A nanobody against a HigA family antidote protein

The starting design was a nanobody of 126 residues, set with all three of its CDR loops against an addiction module antidote protein of the HigA family from Bacteroidota, possibly a single domain of it. The structures and effects on binding described here are a prediction model's presumably sensible estimates, and none was measured. Residues are numbered sequentially along each chain, without an antibody numbering scheme.

Target: MSTYKVIGNDGRELRPAFPTHPGEVLEMELEARELKKSSFAMDLRMYPSHFSDILKGRRGISAAIALKLEKALGIDAAFWLRMQMDYDLAIERQKLVEA

Starting nanobody: QVQLQESGGGLVAAGGSLRLSCAASGNTFSIKTMGWYRQAPGKERELVASITIAGNTNYADSVKGRFTISRDNAKNTVYLAMASLKPEDTAVYYCAAASKYIGAGRPLPVEDVDYWGQGTQVTVSS

Modelled complex:
Amino acid sequence: MSTYKVIGNDGRELRPAFPTHPGEVLEMELEARELKKSSFAMDLRMYPSHFSDILKGRRGISAAIALKLEKALGIDAAFWLRMQMDYDLAIERQKLVEA
Amino acid sequence: QVQLQESGGGLVAAGGSLRLSCAASGNTFSIKTMGWYRQAPGKERELVASITIAGNTNYADSVKGRFTISRDNAKNTVYLAMASLKPEDTAVYYCAAASKYIGAGRPLPVEDVDYWGQGTQVTVSS
């Protein structure tokens, strides 16, 4: 885990692969389904800017959004929430190391 | 650089079951799609099943209803539960991983596979 950069004695493989923000996976799935981002945001009743922030990783996926995604895409809400949780923990752990 | 380690192969009687595992290590956050290929003697390597990190799956028609692919993202491990095995399922089974996300339930194309395991033999006796 973790996230954050853990600097090792030899420095190498301690550059951790940072957990993926769930918005990145969402964008890739929309591309695979050939769904337009703006139309999809409107189908979810979300402002396009809010949806864009989620796809760019600037805003998280809440439980409410995860349920909307489950209904629209058939991907379990728990998947979105777990990925968001892993990302958030990685960010917070990095802050504790670098504080 | 990702390493894939398969396990679970072996000899089993027709009608039996096996569960293959493939653990990924190294830069695993880059891996978005994993799957299983198989190659019987004298035949081309063929996709058996694939799964994305989001759980979208694809199955070859020959295994639908008998095989189940699943993934534990926390362990970076993909599994293939094989039931109702037939002699025709005899092959070397290879774990495959790709950084490309192959979503929408589409099969993982062989040309998109970035990493292969060394293979594990499954032999189904009559």
């Amino acid at each position: 885990m973790s996230t954050y950069k853990v600097i090792g004695n030899d420095g190498r493989e301690l550059r951790p692969a940072f957990p993926t923000h769930p918005g990145e996976v969402l964008e890739m799935e929309l591309e695979a389904r050939e769904l337009k981002k703006s139309s999809f945001a409107m189908d979810l009743r979300m402002y396009p800017s809010h949806f864009s922030d989620i796809l760019k990783g600037r805003r998280g996926i809440s439980a409410a959004i995860a349920l909307k995604l489950e209904k629209a895409l058939g991907i379990d809400a728990a998947f979105w929430l777990r990925m968001q949780m892993d990302y958030d923990l990685a960010i917070e752990r990095q802050k504790l190391v670098e504080a | 650089q990702v390493q894939l380690q398969e396990s679970g192969g072996g000899l089993v009687a027709a009608g039996g079951s096996l569960r293959l595992s493939c653990a990924a290590s190294g830069n695993t956050f880059s891996i978005k799609t994993m799957g299983w290929y198989r190659q019987a003697p004298g035949k081309e390597r063929e996709l058996v099943a694939s799964i994305t990190i989001a759980g979208n799956t694809n199955y070859a028609d020959s295994v639908k209803g008998r095989f189940t692919i699943s993934r534990d993202n926390a362990k970076n491990t993909v599994y293939l539960a094989m039931a109702s095995l037939k002699p025709e399922d005899t092959a070397v089974y290879y774990c495959a991983a790709a950084s490309k996300y192959i979503g929408a339930g589409r099969p993982l194309p062989v040309e998109d596979v970035d990493y292969w395991g060394q293979g594990t033999q499954v032999t189904v006796s009559s």

In the nanobody's CDR1, Phe29 lay against target loop residues Ala17, Phe18 and Pro19, and Lys32 against target Met28. In CDR2, Ile53 met target Val25, and Ala54 met Ile75 and Phe79. CDR3 covered the target helix from Val25 to Arg33, where Glu29 made hydrogen bonds with the nanobody's Asn56, Tyr101 and Ala104 backbone. Each mutant was made from, and compared with, the best design so far, called the template.

The first mutant, Tyr101Leu, was far less likely to bind, by the model. The tyrosine had rested on target Val25, Met28 and Glu29 and hydrogen-bonded to the glutamate, whereas the mutant could not be placed reliably. Leucine is hydrophobic but lacks the broad ring and the hydroxyl, and either loss may have mattered.

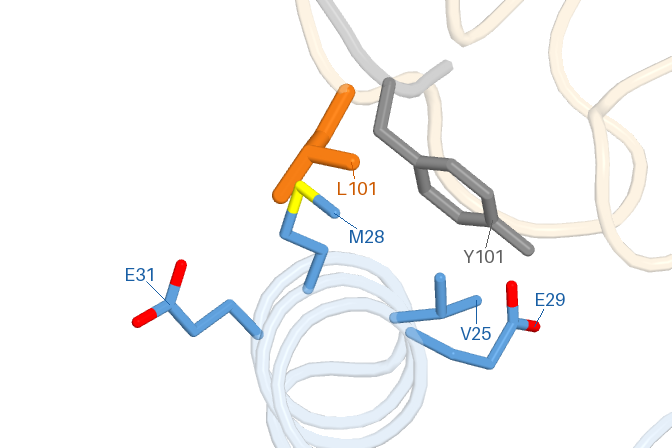
Tyr101Leu overlaid on the template's pose near Val25, Met28 and Glu29, with the old side chain gray, the new one orange and target residues blue. Here and below, any dashes link polar atoms that lie close in one sampled model; the description keeps to bonds found in a majority of the models.

Ala54Met was predicted to destabilize the complex severely. The alanine's methyl group had fitted against target Ile75 and Phe79, and with methionine no dependable pose emerged. The patch is hydrophobic, but probably lay too close to leave room for a long side chain.

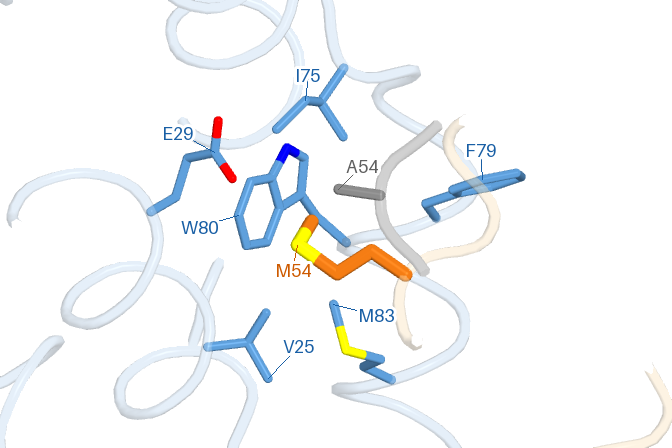
Ala54Met with target Val25, Ile75, Phe79 and Met83.

With Phe29Ser and Gly103Pro together, predicted affinity fell sharply. The phenylalanine had covered target Ala17 to Pro19, while the glycine had only grazed Glu29 and Ala32. The mutant's position was uncertain. Proline may have distorted CDR3, but the effects of the two changes could not be separated.

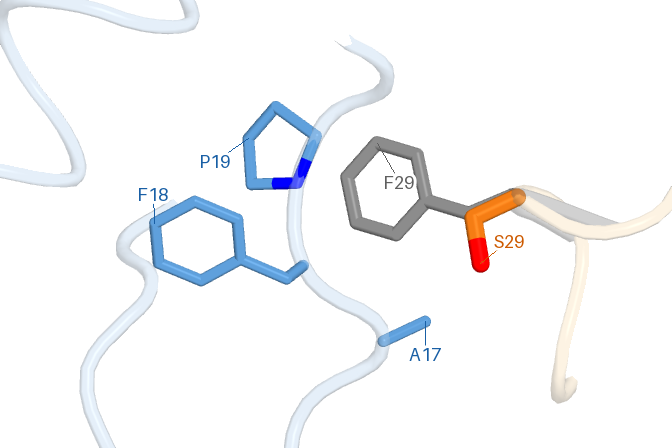
Phe29Ser overlaid on the template's pose beside target Ala17, Phe18 and Pro19.

Asn56Tyr made binding much less likely, by the model. The asparagine had hydrogen-bonded to target Glu29, and the mutant found no convincing fit. Tyrosine can also donate a hydrogen bond, but its ring may have been too bulky for this spot.

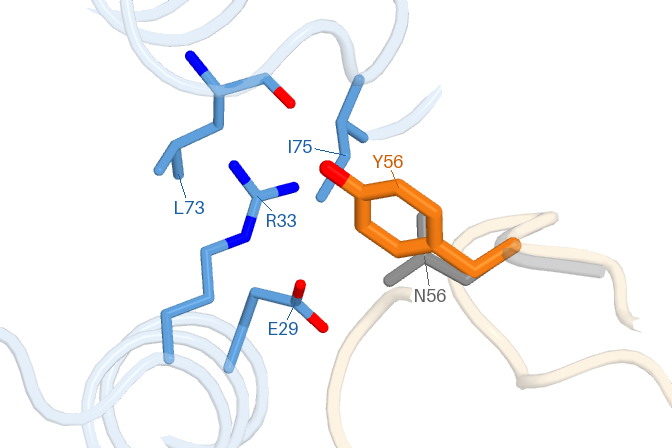
Asn56Tyr overlaid on the template's pose near target Glu29, Arg33 and Ile75.

Phe29Gln was predicted to stabilize the complex, and this mutant became the template. Of the phenylalanine's partners, target Ala17, Phe18 and Pro19, the glutamine kept only Ala17, so the contacts did not explain the gain. An aromatic ring was evidently dispensable here.

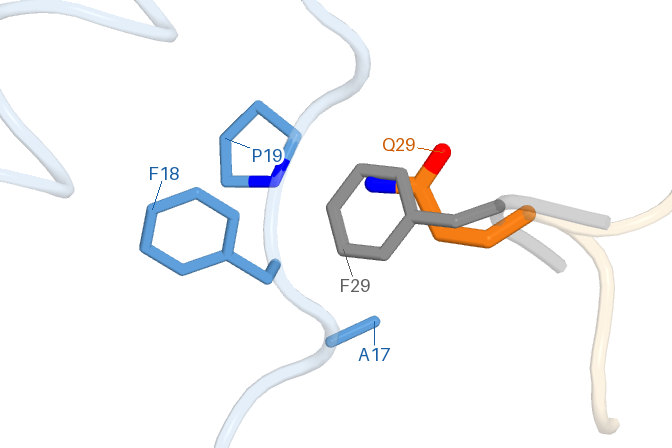
Phe29Gln beside target Ala17, Phe18 and Pro19.

Predicted affinity dropped steeply with Asn56Trp. The asparagine's bond to target Glu29 gave way to an interface the model could not settle. Tryptophan is larger still than tyrosine, which strengthened the inference that big rings did not fit.

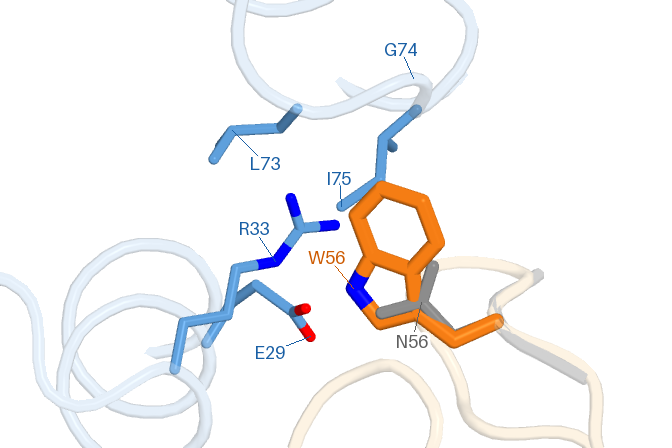
Asn56Trp overlaid on the template's pose near target Glu29, Arg33 and Ile75.

The Ala54Gly mutant was much less likely to bind, by the model. Where alanine had sat against target Ile75 and Phe79, glycine only brushed Val25, Phe79 and Met83, and the nanobody shifted. Its Ala104 gained target Ile75 but lost Ala32, its Gln29 left Ala17, and its Tyr101 left Val25. Taken with the methionine result, this suggested a space suited to about one methyl group.

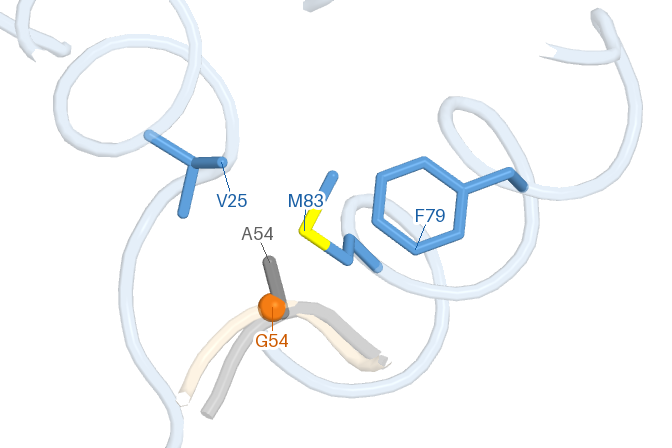
Ala54Gly with target Val25, Phe79 and Met83, the template overlaid on the new pose.

Ala104Ile was predicted to destabilize the complex greatly. The alanine had nestled against target Ala32 and Arg33 while its backbone bonded to Glu29, and the isoleucine mutant had no trustworthy placement. A branched side chain plausibly kept the backbone from approaching so closely.

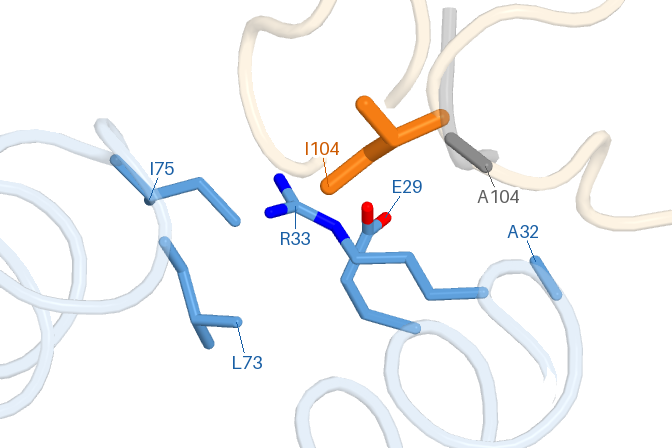
Ala104Ile overlaid on the template's pose near target Glu29, Ala32 and Arg33.

With Asn56Ile, predicted affinity rose, and the change joined Gln29 in the template. The position gave up its hydrogen bond to target Glu29 and made a hydrophobic contact with Ile75. That bond was therefore not essential, and a compact aliphatic group seemed to fit where the aromatic rings had not.

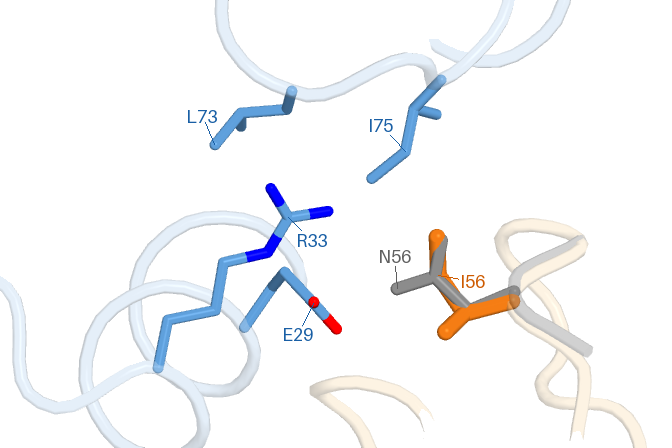
Asn56Ile among target Glu29, Arg33, Leu73 and Ile75.

Tyr101Asn left the nanobody far less likely to bind, by the model. In this template the tyrosine lay on target Met28 and Glu29 and still bonded to the latter; with asparagine the pose was unresolved. Neither a smaller polar residue nor leucine had served, suggesting a need for tyrosine's combination of reach, flat surface and hydroxyl.

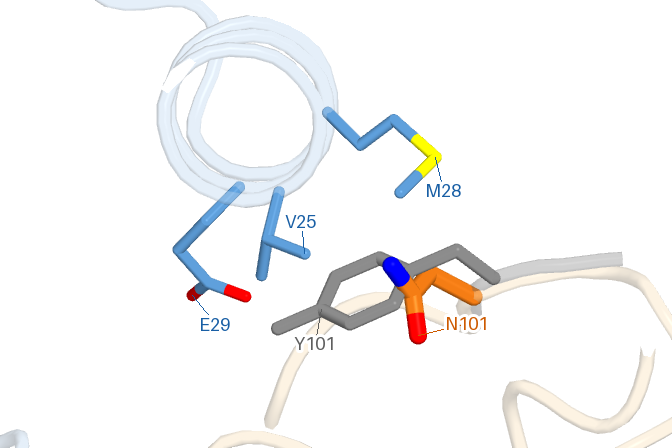
Tyr101Asn overlaid on the template's pose near target Val25, Met28 and Glu29.

Arg106Phe brought a large fall in predicted affinity. The nanobody's arginine had hydrogen-bonded to the backbone of target Ala32 and, in this template, formed a salt bridge with Glu34. Phenylalanine can do neither, which probably explains why the mutant did not dock convincingly.

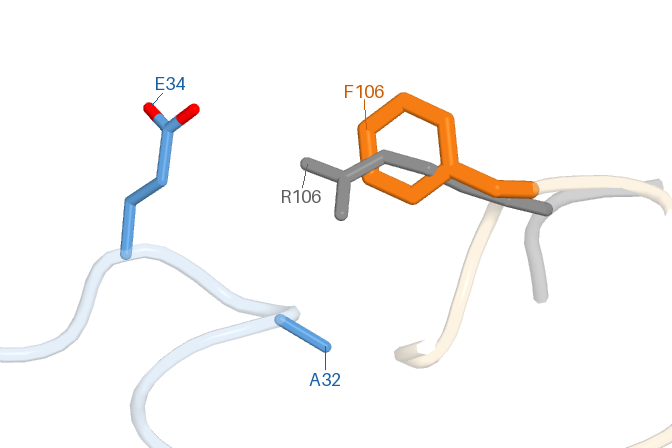
Arg106Phe overlaid on the template's pose beside target Ala32 and Glu34.

Gly103Leu was predicted to be strongly destabilizing. The glycine had skimmed target Glu29 and Ala32, and no reliable complex was modelled with leucine. Light contact need not mean spare room: the loop may have run too near the helix, or needed a backbone shape that glycine adopts most easily.

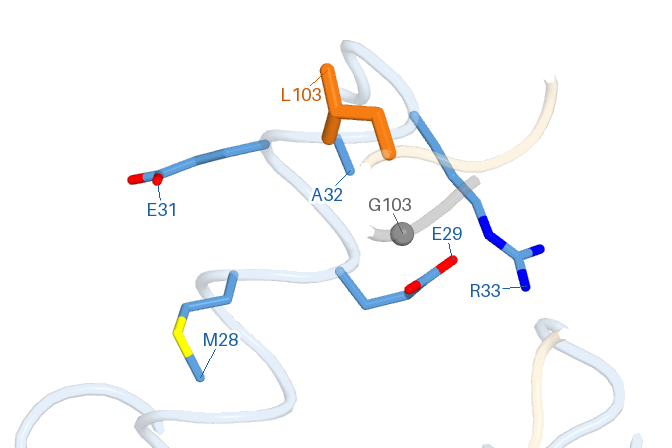
Gly103Leu overlaid on the template's pose near target Met28, Glu29 and Ala32.

The double mutant Lys32Phe with Lys100Arg was more likely to bind, by the model, and both changes passed into the template. The nanobody's Phe32 kept the lysine's contact with target Met28 and added Thr20, while its Ile53 gained target Phe79 and Met83. Neither residue at position 100 touched the target consistently. A ring against methionine is favorable chemistry, but neither change was tested alone, so the credit belonged to the pair.

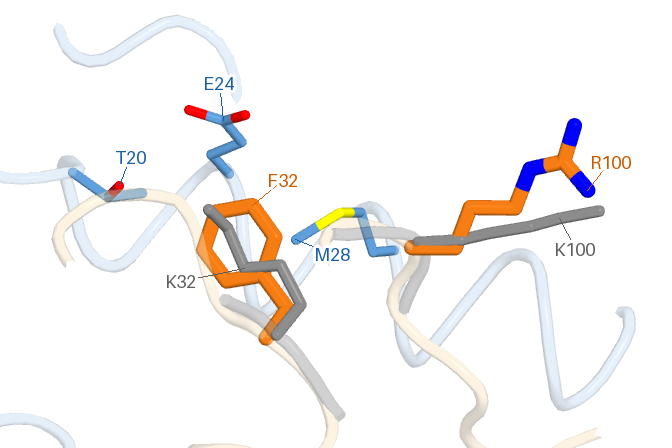
The Lys32Phe and Lys100Arg mutant near target Thr20, Glu24 and Met28.

When Gly103Leu was made in this template, predicted affinity again fell sharply. The glycine's faint contact with target Glu29 and Ala32 once more gave way to an uncertain pose, so the latest changes had not made leucine acceptable.

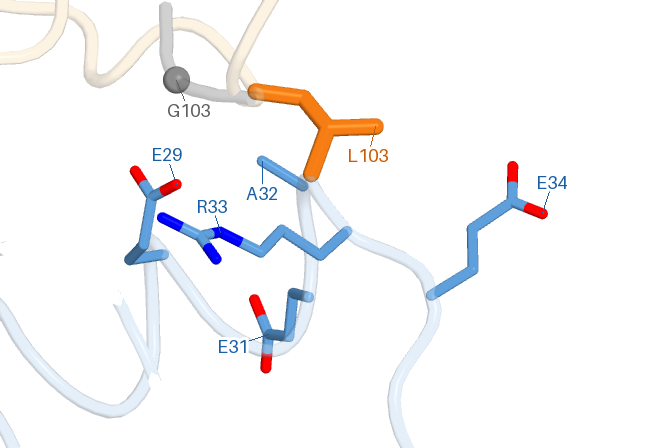
Gly103Leu overlaid on the template's pose near target Glu29, Ala32 and Arg33.

Ala54Glu combined with Tyr101Arg was predicted to destabilize the complex heavily, and the model could not position the mutant. A charge replaced the methyl group facing target Ile75 and Phe79, and a flexible chain replaced the ring lying on Val25, Met28 and Glu29. Arginine might in principle pair with Glu29, but both positions had already proved sensitive, and either change could have been responsible.

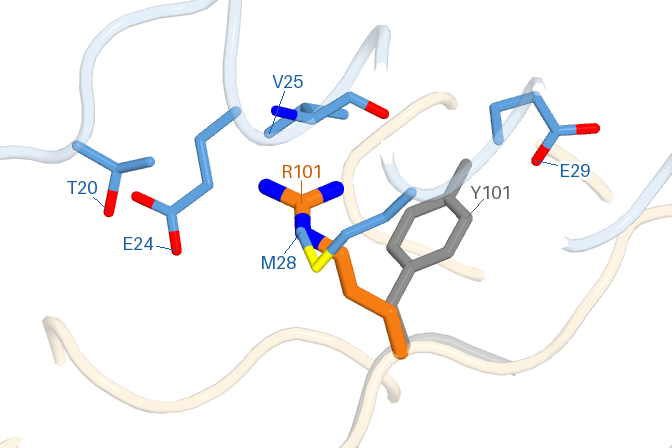
Tyr101Arg overlaid on the template's pose near target Val25, Met28 and Glu29.

A mutant carrying Ile53Val and Gly103Glu was much less likely to bind, by the model, and lacked a credible pose. Valine shortened a side chain that had reached target Val25, Phe79 and Met83, while glutamate put bulk and negative charge where glycine had passed target Glu29. Given the earlier results at position 103, the loss said little about valine itself.

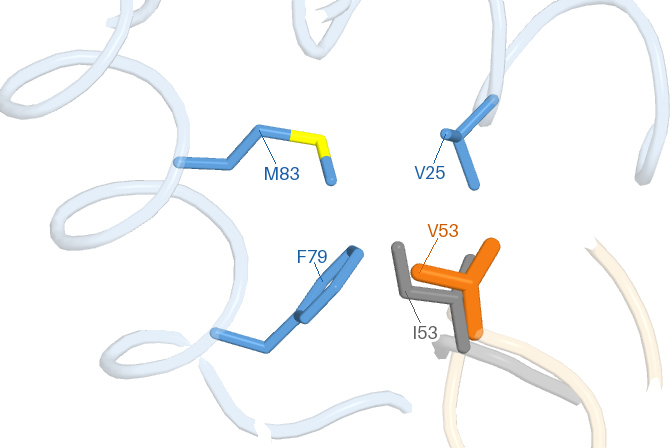
Ile53Val overlaid on the template's pose beside target Val25, Phe79 and Met83.

Predicted affinity fell a long way with Thr28Met and Phe32Gly. The nanobody's position 28 had no lasting target contact before or after. Its Phe32 had lain on target Thr20 and Met28, whereas the glycine merely brushed Val6 in a different pose. Loss of the ring was the likelier cause, although it was not isolated.

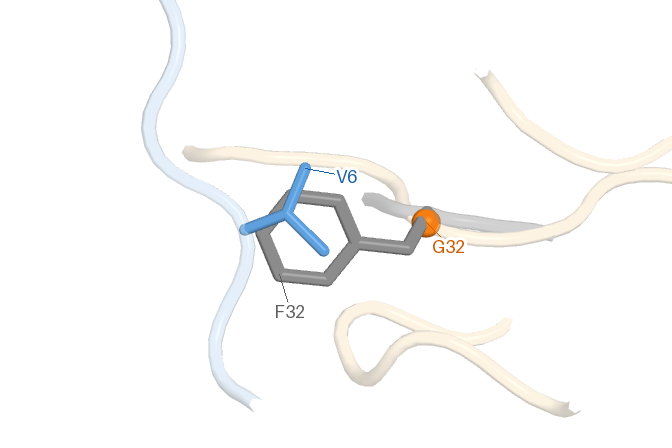
Phe32Gly near target Val6, with the template overlaid on the new pose.

Gly103Ala was predicted to destabilize the complex markedly. Like glycine, the alanine made only slight contact with target Glu29 and Ala32, but the neighboring Ala104 lost its backbone bond to Glu29 and its contacts with Ala32 and Arg33. A single methyl group apparently disturbed the loop, consistent with the outcome of every larger substitution here.

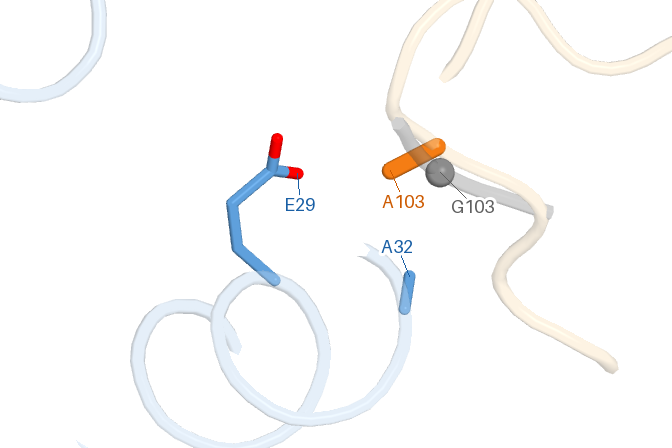
Gly103Ala beside target Glu29 and Ala32.

Phe32Glu made the nanobody far less likely to bind, by the model. The ring had covered target Thr20 and Met28, and with glutamate no pose could be trusted. An acid is a poor partner for methionine and may also have been repelled by target Glu24.

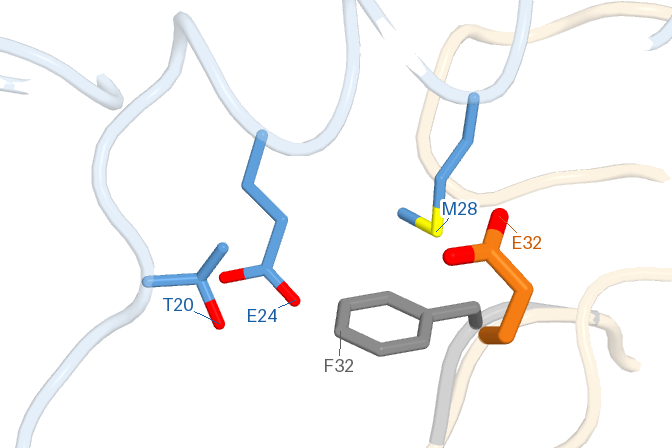
Phe32Glu overlaid on the template's pose near target Thr20, Glu24 and Met28.

The best design overall carried Phe29Gln, Lys32Phe, Asn56Ile and Lys100Arg. Its predicted affinity was far above that of the starting nanobody, and its interface was modelled with confidence.

Final nanobody: QVQLQESGGGLVAAGGSLRLSCAASGNTQSIFTMGWYRQAPGKERELVASITIAGITNYADSVKGRFTISRDNAKNTVYLAMASLKPEDTAVYYCAAASRYIGAGRPLPVEDVDYWGQGTQVTVSS

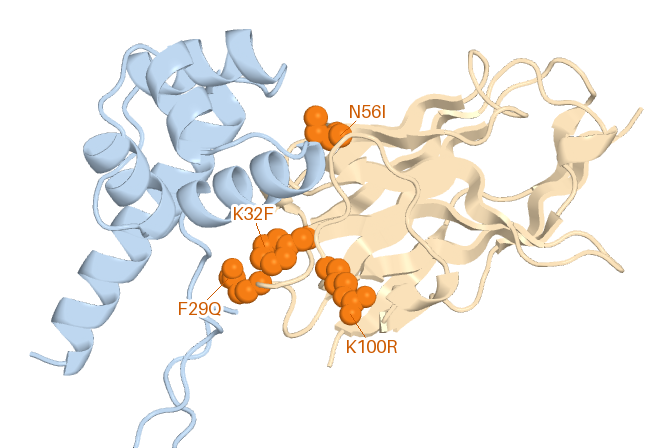
The final complex, with the target pale blue, the nanobody pale orange and the side chains that differ from the start as orange spheres.

Along the target helix and the adjoining Glu34, the predictions favored a CDR3 with Tyr101 lying across Val25, Met28 and Glu29, Gly103 and a small Ala104 letting the backbone bond to Glu29, and Arg106 engaging the Ala32 backbone and Glu34. On the hydrophobic patch of Val25, Ile75, Phe79 and Met83, they favored closely sized aliphatic side chains in CDR2: Ile53, Ala54 and Ile56. In CDR1 they favored Phe32, gained together with Arg100, over target Thr20 and Met28, and Gln29 beside target Ala17 and Phe18. The changes to avoid, by the model, were any side chain at 103, added bulk at 104, anything longer or shorter than alanine at 54, large rings at 56, an acid at 32, and loss of Tyr101 or Arg106.